# Side-chain replacements in a minibinder against a YchJ-like protein

The target was the YchJ-like middle NTF2-like domain-containing protein from Bacteroidota.

Target sequence: MNCNCGSNNPYGTCCMPFIEGHHQAPTAESLMRSRYTAFTLANIDYLMKTHHVSTRPIKDKLEILNWAKSVQWMGLTILNTQKGKAHDKDGIVEFKALYIENGTLQAIHEKSLFRNEKGIWYYVSGQHY

Starting minibinder sequence: QSYYEQVLEAAEEMSDEELEDAIRRLVRALKRLRASGDDPEEAEKTREAIRILANVAFDRGLMEELLLSQ

The two are predicted to dock like this:
């Protein structure tokens, strides 16, 4: 079964090792793909854990979970990356995620900031289009 | 040529209006397929077709108009 993140790799060799906690996502892009996949699985614990503490939406945890469960996810496309390699301190990933909510096609088009702290990548914030 | 390659080629040849109409029809079809639950393979094909057409619409700069006109 191919990973939901759109890499064309099996889930078990793509995002699963990161989501199941066996390995750390080595780049900002791999973290973004794993967070998207976690949304499609409604894995809120992974989403909180990988969200940088300075911006982590703890008070909205239940709302985020309910939203993720309520939509039909259509796919992720990575549009661009700036830095975010294994040894960088930060990175930017621009992406598009498509979903259907209440029978209506919706899109997230976001440029997301990621930060590496002690070898661990975290999502920080996003600029929406 | 695979099914998804055929879908992409067809989408690239559609006018902007045809593309928007095709996306709307597929979204409605997916809603019915999901509600019934009877044919998960067809639902997955429909989901992928929507993704392909929507990406073509995005590349044409139609996404805002498409999202608003639903």
């Amino acid at each position: 079964m191919n990973c939901n993140c759109g890499s064309n790799n099996p889930y078990g060799t793509c995002c699963m090792p990161f989501i199941e906690g066996h390995h750390q996502a080595p780049t900002a892009e791999s973290l973004m793909r794993s967070r998207y996949t976690a949304f499609t699985l409604a894995n809120i614990d992974y989403l909180m854990k990988t969200h940088h503490v300075s911006t982590r939406p703890i008070k909205d945890k239940l709302e985020i979970l309910n939203w993720a469960k309520s939509v039909q996810w259509m796919g992720l496309t990575i549009l661009n990356t700036q830095k975010g390699k294994a040894h960088d301190k930060d990175g930017i990933v621009e992406f598009k995620a498509l979903y259907i909510e209440n029978g209506t096609l919706q899109a997230i088009h976001e440029k997301s900031l990621f930060r590496n702290e002690k070898g661990i990548w975290y999502y920080v914030s996003g600029q929406h289009y | 040529q695979s099914y998804y390659e055929q879908v992409l080629e067809a989408a690239e040849e559609m006018s902007d209006e045809e593309l928007e109409d095709a996306i709307r029809r597929l979204v409605r079809a997916l809603k019915r397929l999901r509600a019934s639950g009877d044919d998960p393979e067809e639902a997955e094909k429909t989901r992928e077709a929507i993704r392909i057409l929507a990406n073509v619409a995005f590349d044409r700069g139609l996404m805002e108009e498409l999202l608003l006109s639903q």

All structures, and the effect of every replacement, were inferred from computed predictions rather than measured.

Step 1. The binder replacements I23V and R34A in helix 2, with A54R in helix 3, were disfavored by the calculation. Neither the starting design nor this variant could be placed reliably on the target, so contacts offered no explanation. The start remained the running best.

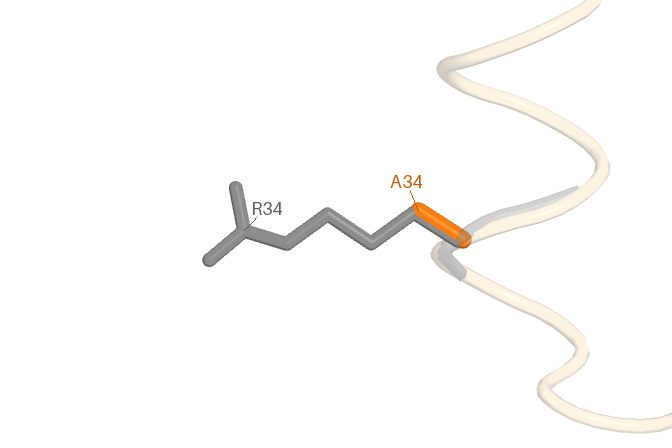
R34A, with the old binder laid onto the new pose, the old side chain gray and the new one orange; target residues, blue in close-ups, are too distant to be drawn here. Each close-up shows one of several predicted models, with close polar atoms joined by dashes; the text follows the consensus of the predictions, so the two can differ.

Step 2. Pairing R47L in helix 3 with Q70W at the binder's C-terminus was also disfavored. Both exchanged polar side chains for hydrophobic ones, but the binding mode stayed uncertain and neither was kept.

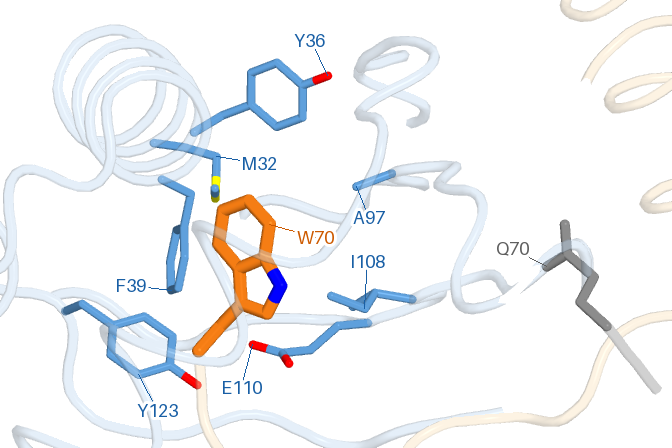
Q70W, with the old binder laid onto the new pose, among target residues including M32, Y36, F39 and Y123.

Step 3. The calculation disfavored R47W and R51T in helix 3 combined with Q70Y. Removing two positive charges and adding two aromatic side chains still gave no trustworthy complex to interpret, and the starting sequence stood.

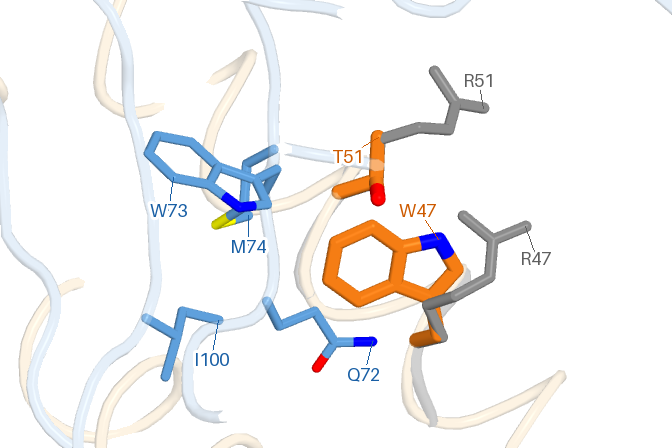
R47W and R51T beside target Q72, W73, M74 and I100, with the old binder laid onto the new pose.

Step 4. N55D, alone in helix 3, was favored and became the running best. The binder now had a credible position against the target's strands, where D55 formed a salt bridge with target K96. Aspartate is about the size of asparagine but negatively charged, so pairing with the lysine plausibly helped settle the helix without requiring extra room.

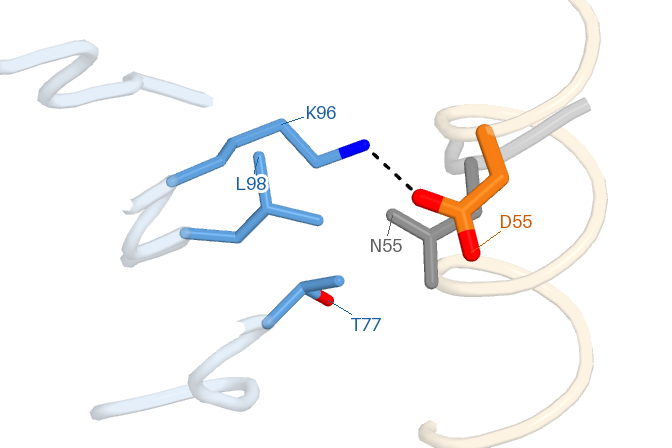
N55D with target T77, K96 and L98.

Step 5. In helix 4, M63R was strongly disfavored. The methionine had only grazed target L98 and A107, yet with arginine the binder no longer had a reliable placement. A charged group was probably a poor match for this nonpolar patch, where it would shed water without gaining a partner. M63 stayed.

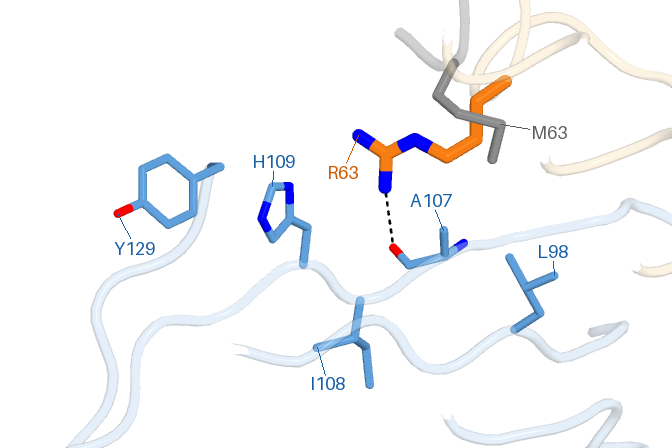
M63R with target L98, A107, I108, H109 and Y129.

Step 6. R47Y in helix 3 and L67E in helix 4 were disfavored as a pair and dropped. In the running best, R47 lay against target M74 and hydrogen-bonded to its backbone, while L67 rested on target Q106. The variant's position was uncertain, and disturbing either site could have been responsible.

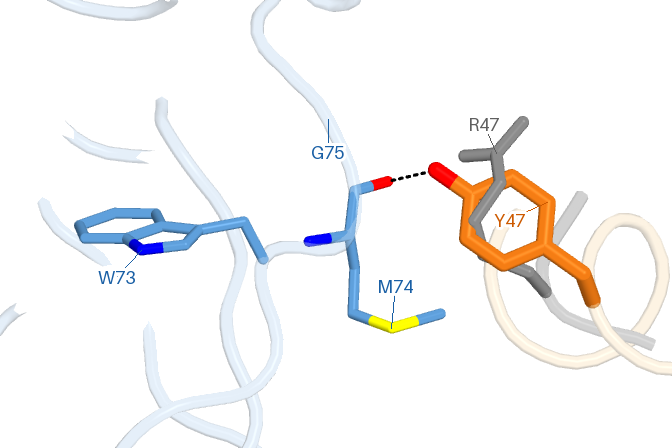
R47Y with target W73, M74 and G75.

Step 7. At the same positions, R47H and L67K were strongly favored by the calculation, and both were carried forward. H47 still leaned on target M74, though without the backbone hydrogen bond, and K67 kept the contact with target Q106. The binder shifted, bringing its M63 against target Q106 and A107 while its I50 left target L105. Closer seating of helix 4 may have outweighed the losses, but the gain could not be assigned to either replacement alone.

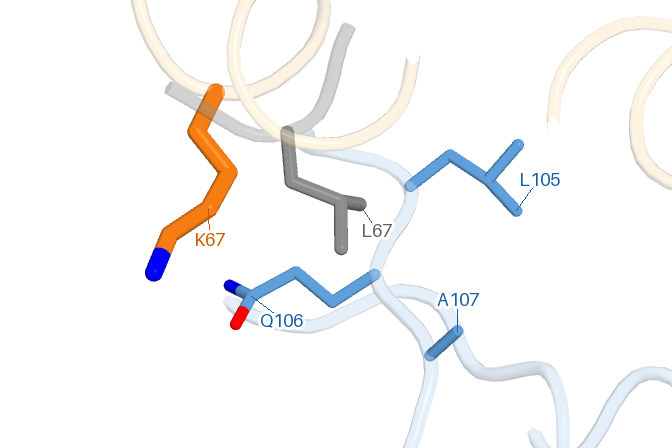
L67K with target L105, Q106 and A107.

Step 8. The calculation strongly disfavored E64A in helix 4, so the glutamate was retained. Neither side chain made a consistent contact with the target, leaving the result unexplained by the interface.

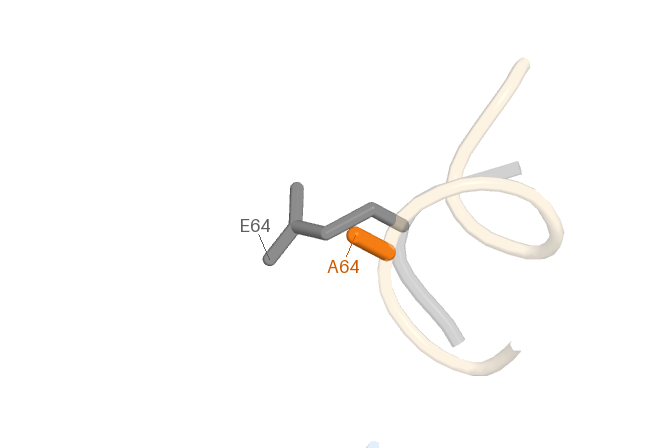
E64A, with no target residue near enough to be drawn.

Step 9. E44A in helix 3 was essentially neutral and was not adopted. This position also lacked a lasting target contact before or after. The same chemical exchange had thus given very different results at positions 44 and 64, so absence of contact did not show whether a residue was dispensable.

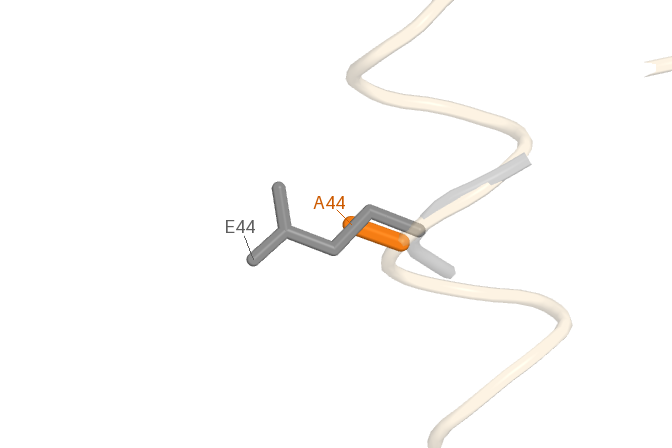
E44A, with no target residue within drawing distance.

Step 10. A54P in helix 3, together with K67I, was strongly disfavored and discarded. Binder A54 had sat against target L98 and L105, and K67 against target Q106, whereas the variant had no dependable binding mode. Proline lacks the backbone hydrogen that a helix needs and may have distorted helix 3, although losing the lysine could also have mattered.

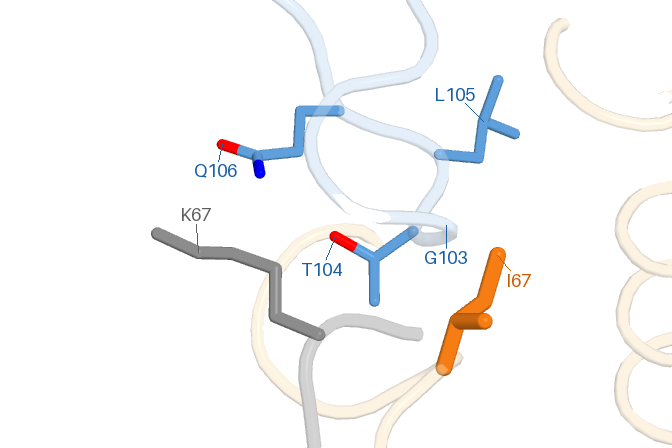
K67I near target G103, T104, L105 and Q106, with the variant laid onto the earlier design's pose.

Step 11. V7S in helix 1, K31G in helix 2 and A54G in helix 3 were strongly favored, and all entered the running best. Positions 7 and 31 had no persistent target contact in either form. G54 merely brushed target L98 and L105, where alanine had packed, and binder I50 regained target L105. Glycine usually destabilizes a helix, but removing the methyl group may have let helix 3 settle more snugly. That replacement was never tested alone, so the other two may have contributed.

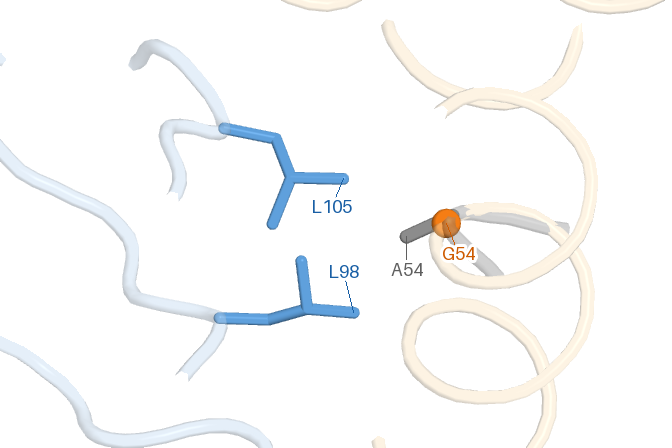
A54G with target L98 and L105.

Step 12. The calculation strongly disfavored V27D and R34Q in helix 2 combined with H47M, and none was kept. Q34 preserved the hydrogen bond to target Q72, and M47 the packing against target M74. However, D27 only skimmed target I100 and G103, which valine had covered, and binder L30 lost touch with target M74. A carboxylate facing a hydrophobic surface was the likeliest cause, though it was not isolated.

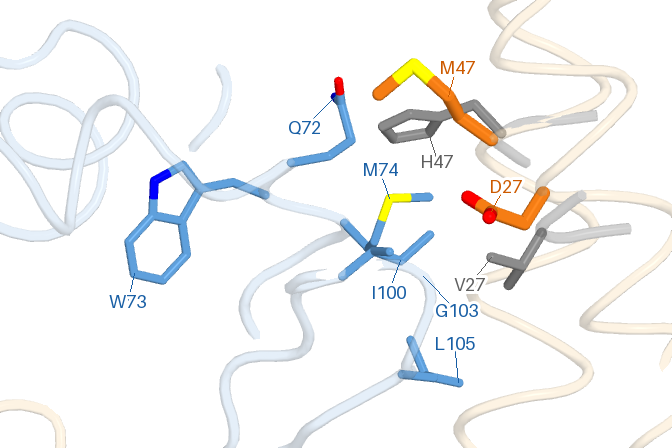
V27D and H47M with target Q72, W73, M74, I100, G103 and L105.

Step 13. L30Y in helix 2, I50V in helix 3 and E65D in helix 4 were together neither favored nor disfavored, leaving the running best unchanged. The larger Y30 reached target Q72 and I100 as well as M74. V50 kept isoleucine's contacts with target M74 and L105, and position 65 still had no regular partner. Binder R34 also gained packing against target Q72, and H47 a hydrogen bond to the backbone of target W73. The added contacts brought no net benefit.

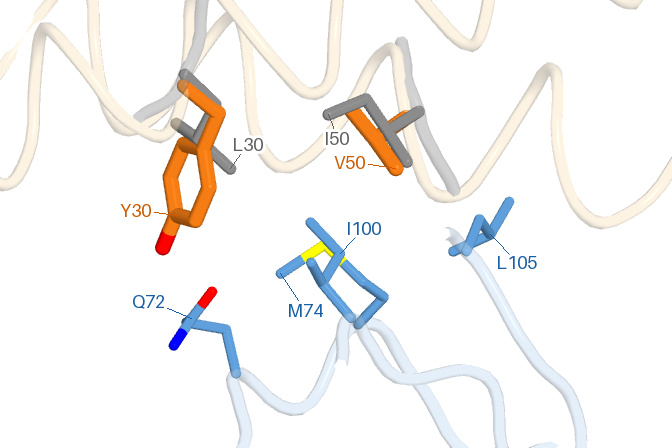
L30Y and I50V with target Q72, M74, I100 and L105.

Step 14. L30M, with D55N and F58H in helix 3, was strongly disfavored and set aside. M30 lost leucine's contact with target M74 and scarcely reached target Q72. N55 touched and hydrogen-bonded to target K96 but could not form the salt bridge, which passed to binder D59. H58 kept phenylalanine's contacts with target K96, A107 and H109 and added a hydrogen bond to K96. Losing the charge at position 55 probably hurt, in line with step 4, although looser packing at 30 or a more polar ring at 58 may have shared the cost.

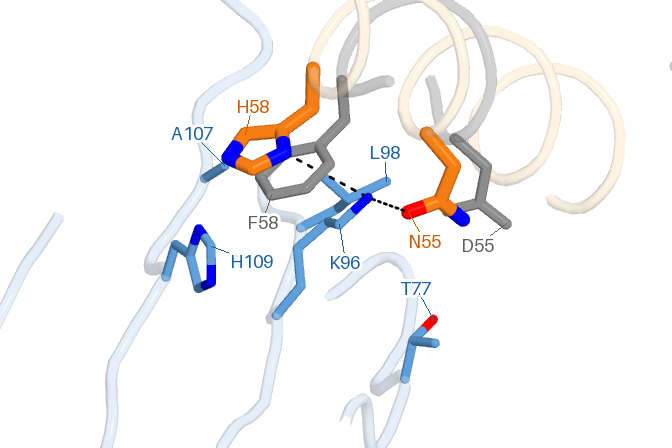
F58H and D55N with target T77, K96, L98, A107 and H109.

Step 15. On its own, K67H was strongly disfavored by the calculation, so the lysine remained. K67 had lain along target Q106, whereas H67 hydrogen-bonded to the backbone of target H109. The long, flexible, positively charged lysine apparently suited the site near Q106 better than a compact ring. Glutamate and isoleucine here had also appeared in disfavored variants, though alongside other replacements.

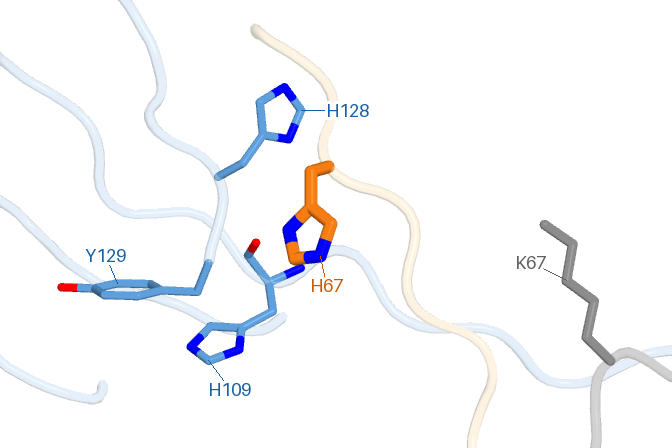
K67H near target H109, H128 and Y129, with the old binder laid onto the new pose.

Step 16. I50V by itself left the calculation about unchanged and was not carried forward. Valine met target M74 and L105 just as isoleucine had. Together with step 13, this suggested that either branched hydrophobic side chain could fill the site.

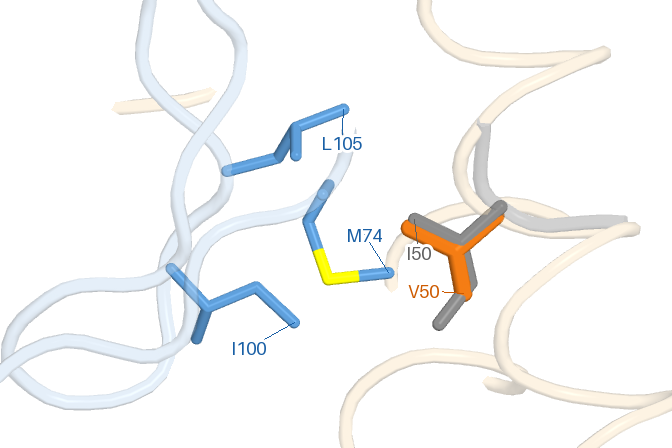
I50V with target M74, I100 and L105.

The overall best was the design from step 11, carrying V7S, K31G, R47H, A54G, N55D and L67K. It was strongly favored over the start, and its interface was predicted with confidence.

Final minibinder sequence: QSYYEQSLEAAEEMSDEELEDAIRRLVRALGRLRASGDDPEEAEKTHEAIRILGDVAFDRGLMEELKLSQ

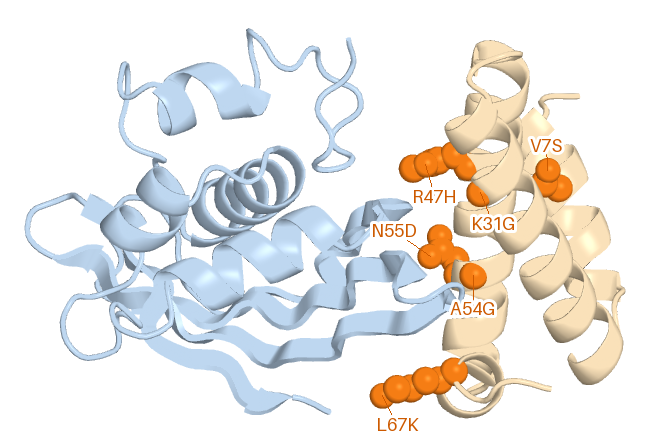
The whole final complex, with the target pale blue, the binder pale orange and side chains that differ from the start as orange spheres.

Against this target, the predictions favored hydrophobic cover for the exposed face of the strands. Binder I23 met target L105, V27 met I100 and G103, L30 met M74, and I50 spanned M74 and L105, with valine serving about equally at 50. Binder H47 and R51 also rested on target M74, and glycine at 54 belonged to the best combination. Further along, the aromatic binder F58 lay over target K96, A107 and H109, and the uncharged M63 over target L105, Q106 and A107.

Around that core, the predictions favored aspartate at binder position 55 to pair with target K96, lysine at 67 beside target Q106, and glutamate over alanine at 64 despite its lack of contacts. Binder R34 supplied a hydrogen bond to target Q72. The clearest replacements to avoid were M63R, E64A and K67H, each tested alone. Aspartate at 27 and proline at 54 were suspect too, though seen only in combinations.